The binder covered a long, helical surface of PHD finger protein ING2 from flowering plants (Mesangiospermae), or of what may be one domain of that protein. The surface was formed by two stretches of the target chain, with aliphatic and aromatic side chains interspersed among charged ones. All structures and binding outcomes described here were computed, not measured.

Target sequence: MAIARTGVFVDDYLEYSSTLAAELQRLLSTMRELDERSHGLINQTRDQTKYCLGMAYHSSKKAILEDDEEAIEKMKKEIEANQENALSLCTEKVLLAKQAYDLIESHVKRLDEDLNQFAEDLKQV

The starting design was a 72-residue minibinder made of two helices joined by a loop: MDAILELLRVVDGVIALLEYLLDLPRYFDLDDPPSEYIEELVEKFFERFQRRRRHLRRRLSSSSRRRRRRRR

Co-folded model of the target and the binder:
Amino acid sequence: MAIARTGVFVDDYLEYSSTLAAELQRLLSTMRELDERSHGLINQTRDQTKYCLGMAYHSSKKAILEDDEEAIEKMKKEIEANQENALSLCTEKVLLAKQAYDLIESHVKRLDEDLNQFAEDLKQV
Amino acid sequence: MDAILELLRVVDGVIALLEYLLDLPRYFDLDDPPSEYIEELVEKFFERFQRRRRHLRRRLSSSSRRRRRRRR
Repeated sequence: MAIARTGVFVDDYLEYSSTLAAELQRLLSTMRELDERSHGLINQTRDQTKYCLGMAYHSSKKAILEDDEEAIEKMKKEIEANQENALSLCTEKVLLAKQAYDLIESHVKRLDEDLNQFAEDLKQV
Repeated sequence: MDAILELLRVVDGVIALLEYLLDLPRYFDLDDPPSEYIEELVEKFFERFQRRRRHLRRRLSSSSRRRRRRRR
């Protein structure tokens, strides 16, 4: 198979390196955004949980009022929804990390294989 | 000949790319386990290509032991 001479090989390298850098930069930037959003949500949920537990404790001491119980249940549902969102963001971050890993491995492995083939061609000269 | 020099140029470029990739996670403050796995992969390739560069430099020195260069 003729991968044409050194000029074509260098052009392939430039294309691969430019594409790899741009794609990886986008993936890592998205991972950073997800990380910031998940930390914010986790902190918010922690504060909501403390407030909700405080309300439930005081309500049980004063006999349960229907309005207090309804407010506590609504807040509990919001906390559970926020926890699920935080998990989803972390899961997405892990999937992006896997994509970044596969992207690097596939591009660099191909470059390594091309260099091996080119080096073998040089032994005949 | 030009082929060994072109190979060195490509290998130097790959090493520079891998150095750039090693710095990216630090700019984004990504120090969790998935990011560490990526760093290990990049470091593995970095060492491999540095070894390849040393090999090619030895071959270049050997190939220049005779005055076989032609004018261009």

Its first helix ran from the target's Phe118 and Leu122, past Tyr13, to Leu28 and Arg32. Its second helix lay along the target's Ala97, Ile104, Val108 and Asp112. A script chose the replacements, and each variant was built on the running best and compared with it.

The first variant had leucine in place of Arg48 and was predicted to bind worse. This arginine, on the binder's second helix, had formed a salt bridge with the target's Asp112. Leucine cannot pair with a carboxylate, so losing that bridge was a likely cause, although the variant could not be placed reliably on the target. The starting design remained the running best.

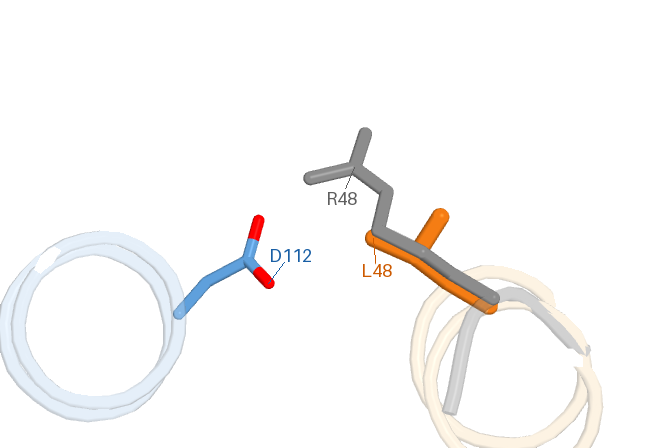
Leucine in place of Arg48 near the target's Asp112, laid onto the earlier pose, with the old side chain gray, the new one orange and target residues blue. Only one of the repeated predictions is pictured each time, with dashes for its possible hydrogen bonds; only those that persist from model to model count as bonds in the text.

Aspartate in place of Pro34, tyrosine in place of Phe49 and tryptophan in place of Arg52 together gave a far poorer predicted binder. On the second helix, Pro34 had rested on the target's Ala97 and Phe49 on its Val108, Asp112 and Leu115. The binder's Arg52 had lain against target Leu115, with a salt bridge to Asp112 and a hydrogen bond to Asn116. Tryptophan would remove that charge and add bulk, but no dependable pose emerged and the replacements could not be judged separately. All were discarded.

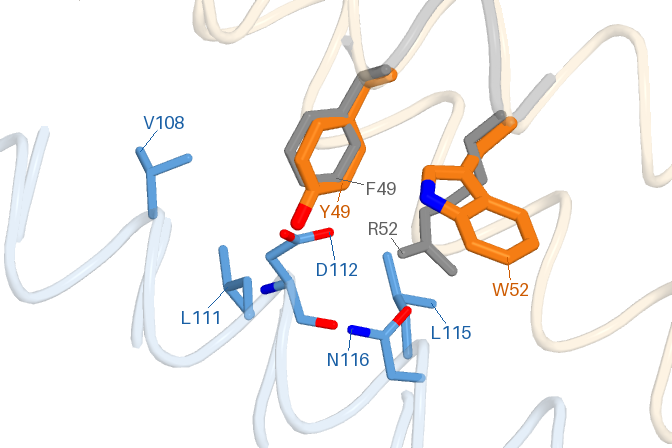
Tyrosine in place of Phe49 and tryptophan in place of Arg52, laid onto the earlier pose beside the target's Val108, Leu111, Asp112, Leu115 and Asn116.

Glutamate in place of Asp29, in the binder's loop, was predicted to improve binding. It kept the salt bridge to the target's Arg32 and also packed against that residue, probably helped by its extra methylene group. The binder's first helix gained contacts too, including a hydrogen bond from Tyr20 to the target's Gln25. This variant became the running best.

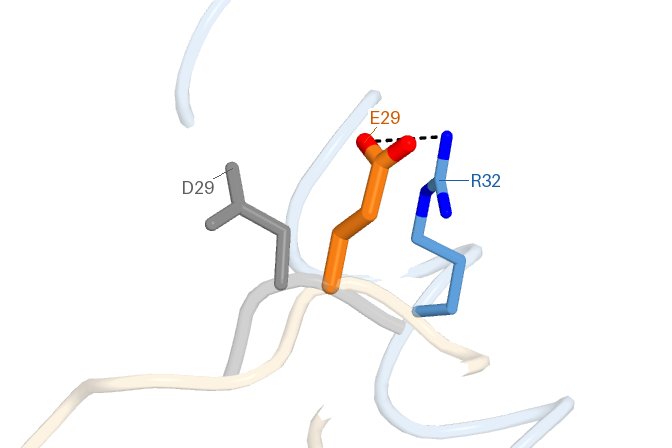
Glutamate in place of Asp29, with the target's Arg32.

The next variant combined tyrosine in place of Leu7, phenylalanine in place of Ser35 and tyrosine in place of Phe49, and was expected to reduce affinity sharply. The binder's Leu7 had packed against target Phe118, Ser35 had only grazed Met31, and Phe49 had sat against Val108, Asp112 and Leu115. Each replacement enlarged a side chain facing the target, so crowding was possible, but without a trustworthy pose the cause stayed open. None was kept.

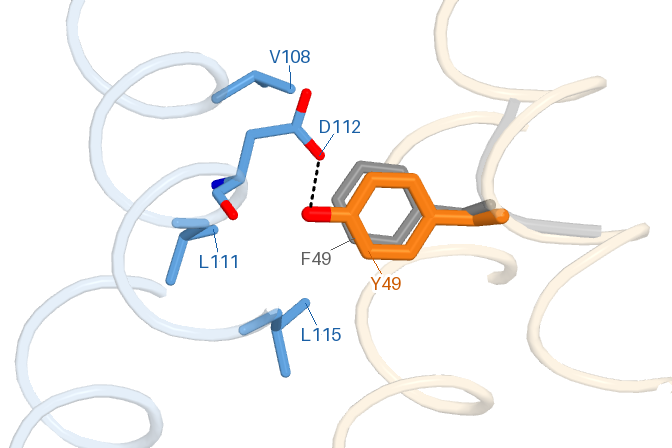
Tyrosine in place of Phe49, with the target's Val108, Leu111, Asp112 and Leu115.

Alanine in place of Glu6, valine in place of Pro25 and tyrosine in place of Phe28, all on the first helix, made a better predicted binder. Tyr28 kept the old ring's contacts with the target's Leu28, Ser29 and Arg32 and added Gln25, a partly polar setting that may suit a ring bearing a hydroxyl. Valine met the target's Leu28 as proline had, and may have steadied the helix by restoring a backbone NH. Alanine largely withdrew from the target's Thr6. The gain could not be assigned to any one replacement, and it came even though binder Glu29 lost its salt bridge and Tyr20 its hydrogen bond. All three entered the running best.

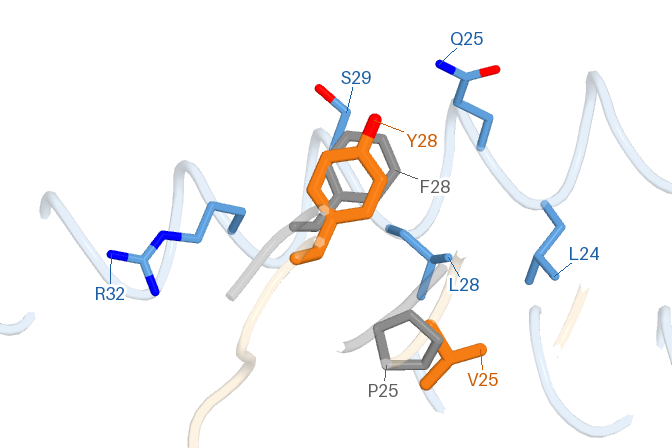
Tyrosine in place of Phe28 and valine in place of Pro25, with the target's Leu24, Gln25, Leu28, Ser29 and Arg32.

Phenylalanine in place of Tyr28, methionine in place of Glu29 and valine in place of Pro34 were together predicted to be neutral. Phenylalanine touched the same target residues as tyrosine, suggesting that the ring mattered more than the hydroxyl. Methionine reached the target's Met31, whereas glutamate had by then only brushed Arg32, and binder position 34 stayed at the margin. With some packing lost from the binder's Leu24 and Leu30, gains and losses may have cancelled. The running best was unchanged.

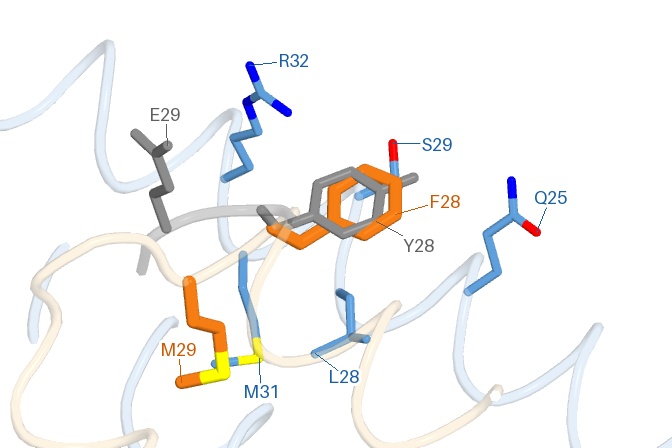
Phenylalanine in place of Tyr28 and methionine in place of Glu29, with the target's Gln25, Leu28, Ser29, Met31 and Arg32.

A variant with serine in place of Leu7, asparagine in place of Asp31 and arginine in place of Phe45 was predicted to bind far worse. The binder's Leu7 had lain against target Phe118, Ala119 and Leu122, and its Phe45 against Glu105 and Val108. In the loop, Asp31 had hydrogen-bonded to the target's His39 and, through backbone, to Asp35 and Lys93, though its charge sat close to that of Asp35. Putting polar side chains at hydrophobic contacts on both helices plausibly did the damage, but there was no reliable pose to confirm it. The variant was dropped.

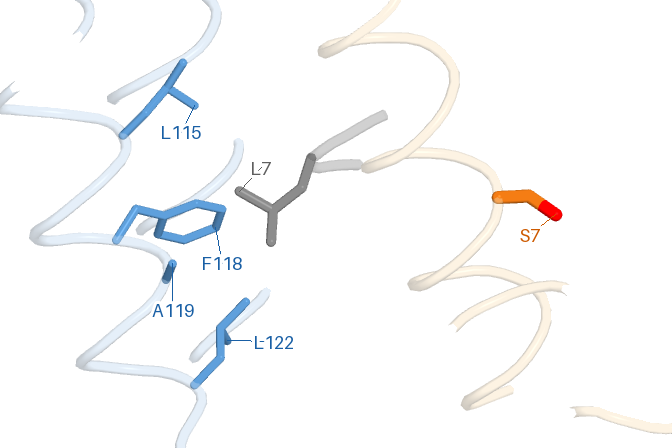
Serine in place of Leu7, laid onto the earlier pose beside the target's Leu115, Phe118, Ala119 and Leu122.

Phenylalanine in place of Leu17, phenylalanine in place of Leu18 and tyrosine in place of Phe49 were expected to enhance affinity. On the first helix, Leu17 had touched only the target's Ser17, while the new ring also reached Tyr13, Leu20 and His107. The binder's Phe18 kept the contact with target Val108 and added His107, so the larger rings appeared to fill space between the target's two stretches. Tyr49 traded the old packing for contact with the target's Leu111 and a hydrogen bond to Asp112. Since this tyrosine had also been in two much poorer predicted binders, its value was uncertain and may have depended on the accompanying replacements. All three were carried forward.

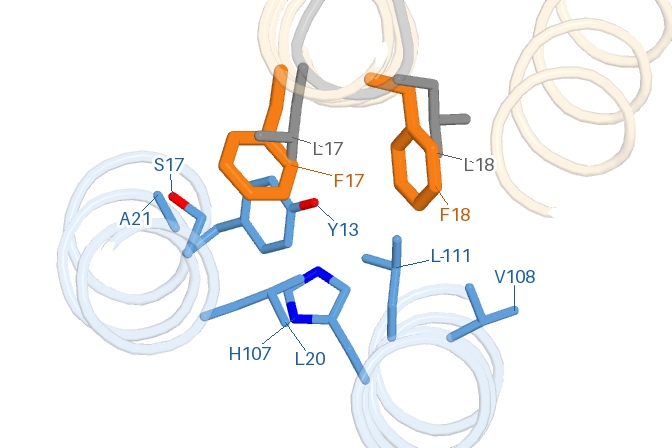
Phenylalanine in place of both Leu17 and Leu18, with the target's Tyr13, Ser17, Leu20, Ala21, His107, Val108 and Leu111.

Glutamate in place of Arg67 left predicted binding about the same. Neither side chain, in the binder's arginine-rich tail, made lasting contact with the target, which probably explained why reversing the charge mattered so little. It was not adopted.

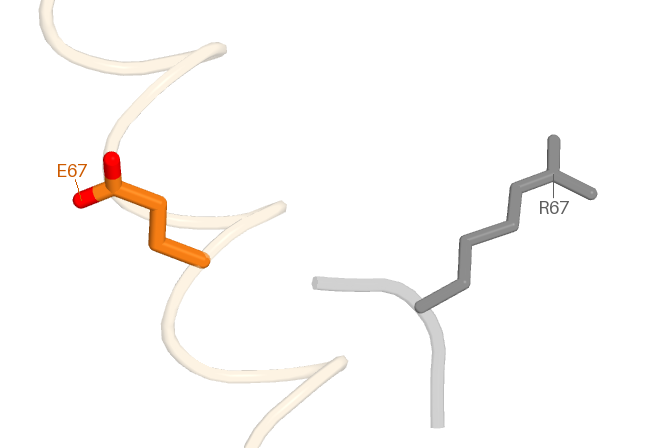
Glutamate in place of Arg67, with the old binder laid onto the new pose and no target residue close enough to draw.

Methionine in place of Phe17, threonine in place of Tyr28 and glutamine in place of Arg52 were predicted to impair binding. Methionine held on to the target's Tyr13 and Ser17 but lost Leu20 and His107. Threonine retained only the target's Leu28, giving up Gln25, Ser29 and Arg32. The binder's Arg52 had already been marginal, and glutamine made no stable contact. Losing the broad aromatic faces seemed the likeliest cause, and the running best stood.

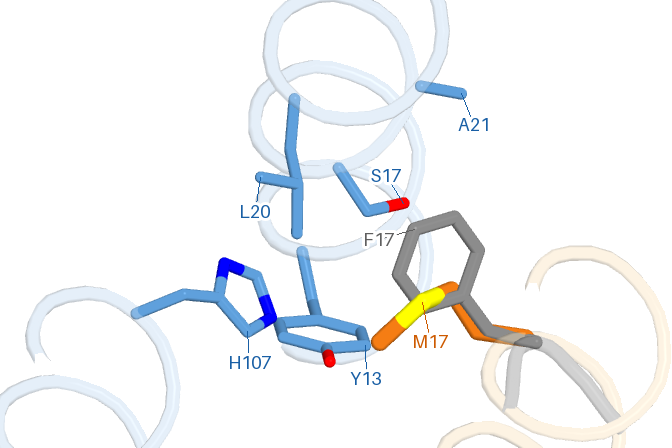
Methionine in place of Phe17, with the target's Tyr13, Ser17, Leu20, Ala21 and His107.

Isoleucine in place of Phe45 was predicted to be neutral. It stayed against the target's Val108 but no longer reached Ile104, suggesting that a smaller hydrophobic side chain was enough at this point on the second helix. Phenylalanine was retained.

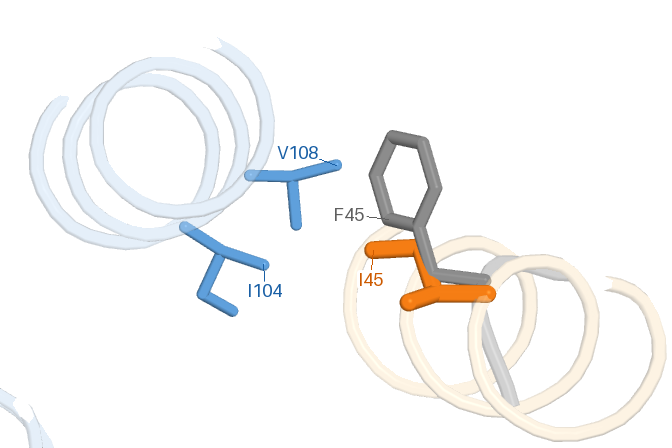
Isoleucine in place of Phe45, with the target's Ile104 and Val108.

With isoleucine in place of Val14, leucine in place of Tyr37 and glutamine in place of Arg52, the binder was predicted to bind about as well as before. Isoleucine added the target's Leu115 to valine's contacts with Tyr13 and Leu111, while binder positions 37 and 52 only skimmed the surface before and after. Glutamine 52 was tolerated here, which pointed further toward the lost rings as the reason for the earlier decline. These replacements were not kept.

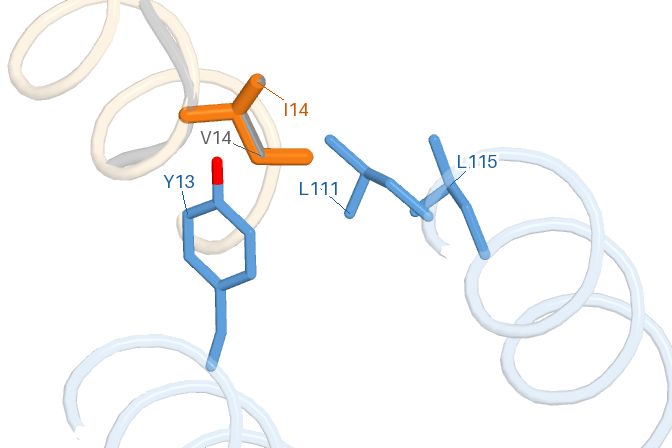
Isoleucine in place of Val14, with the target's Tyr13, Leu111 and Leu115.

Phenylalanine in place of Tyr27, alanine in place of Ile38 and glutamine in place of Arg48 were predicted to be strongly deleterious. Either ring at binder position 27 hardly met the target's Arg32. Ile38, however, had nestled among the target's Met31, Ala97 and Ala100, and alanine lost these for a faint contact with Ile104. Glutamine gave up the salt bridge to the target's Asp112, as leucine had. A hollow in the packing and a missing charge pair probably both contributed, and the variant was set aside.

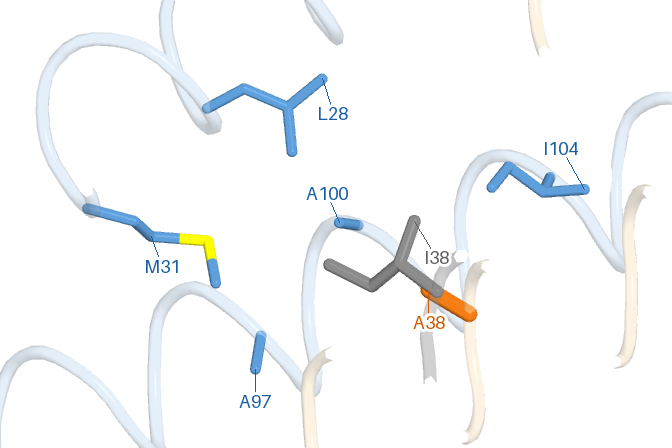
Alanine in place of Ile38, with the target's Leu28, Met31, Ala97, Ala100 and Ile104.

Tyrosine in place of Leu7, this time alone, was expected to leave affinity essentially unchanged. The ring kept the contact with the target's Phe118 and extended to Leu115 and Ala119, so there seemed to be room for it. That cast suspicion on phenylalanine 35 in the earlier variant containing this tyrosine, although the rest of the binder had since changed. Leucine stayed.

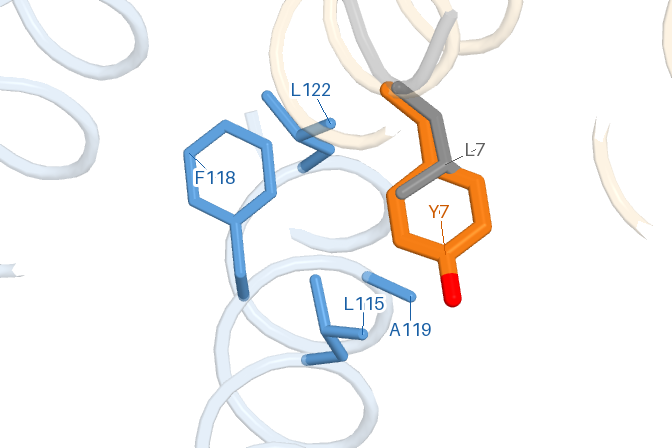
Tyrosine in place of Leu7, with the target's Leu115, Phe118, Ala119 and Leu122.

Phenylalanine in place of Leu30 gave a comparable predicted binder. This loop position went from touching the target's Arg32 and Asp35 to touching Leu28, Met31 and Lys93 as well. Other contacts came and went, and the wider footprint brought no clear benefit, so the running best held.

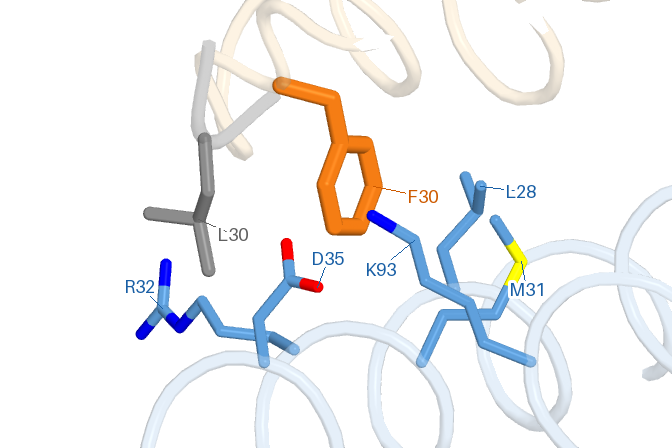
Phenylalanine in place of Leu30, with the target's Leu28, Met31, Arg32, Asp35 and Lys93.

Isoleucine in place of Leu21, aspartate in place of Pro34 and arginine in place of Ser62 were predicted to reduce affinity. Isoleucine sat more firmly on the target's Ala21 and Leu24, aspartate moved against its Ala97, and binder position 62 remained out of contact. The binder's Ile38 lost target Ala100, but overall the contacts did not explain the decline. A charge beside a nonpolar patch may have been costly, as aspartate 34 had appeared in another poorer predicted binder, though it was never tested alone. The variant was not adopted.

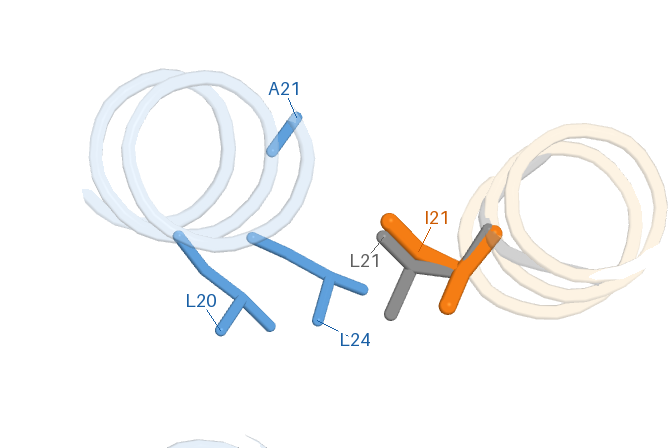
Isoleucine in place of Leu21, with the target's Leu20, Ala21 and Leu24.

The best design overall carried Ala6, Phe17, Phe18, Val25, Tyr28, Glu29 and Tyr49. It was predicted to bind far better than the starting design, and its interface was modelled with confidence.

Final sequence: MDAILALLRVVDGVIAFFEYLLDLVRYYELDDPPSEYIEELVEKFFERYQRRRRHLRRRLSSSSRRRRRRRR

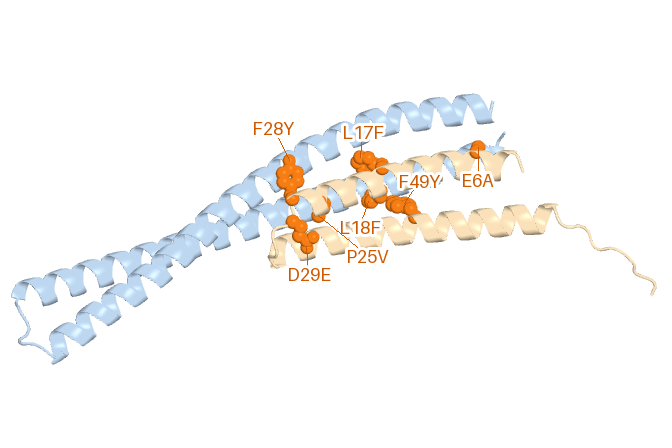
The final complex, with the target pale blue, the binder pale orange and side chains that differ from the start shown as orange spheres.

The predictions favored a binder with broad hydrophobic faces along its first helix. That meant phenylalanines at binder positions 17 and 18, spanning the target's Tyr13, Leu20, His107 and Val108, and either tyrosine or phenylalanine at 28, lying across the target's Gln25, Leu28, Ser29 and Arg32. Leucine or tyrosine at binder position 7 served against target Phe118, and valine or isoleucine at 14 against Tyr13 and Leu111.

On the second helix, they favored isoleucine at 38 against the target's Met31, Ala97 and Ala100, and a hydrophobic side chain at 45 over its Val108. The target's Asp112 was best served by a salt bridge from binder Arg48, with Tyr49 adding a hydrogen bond in the final design. In the loop, glutamate was preferred to aspartate at 29, although its salt bridge did not persist.

The clearest thing to avoid was removing the charge at binder position 48. Evidence from combined replacements also argued against shrinking 17, 28 or 38, placing serine at 7 or arginine at 45, and, more tentatively, aspartate at 34 or large rings at 35 and 52. Extra bulk at 7, 14 or 30 and a charge reversal in the tail brought no predicted gain.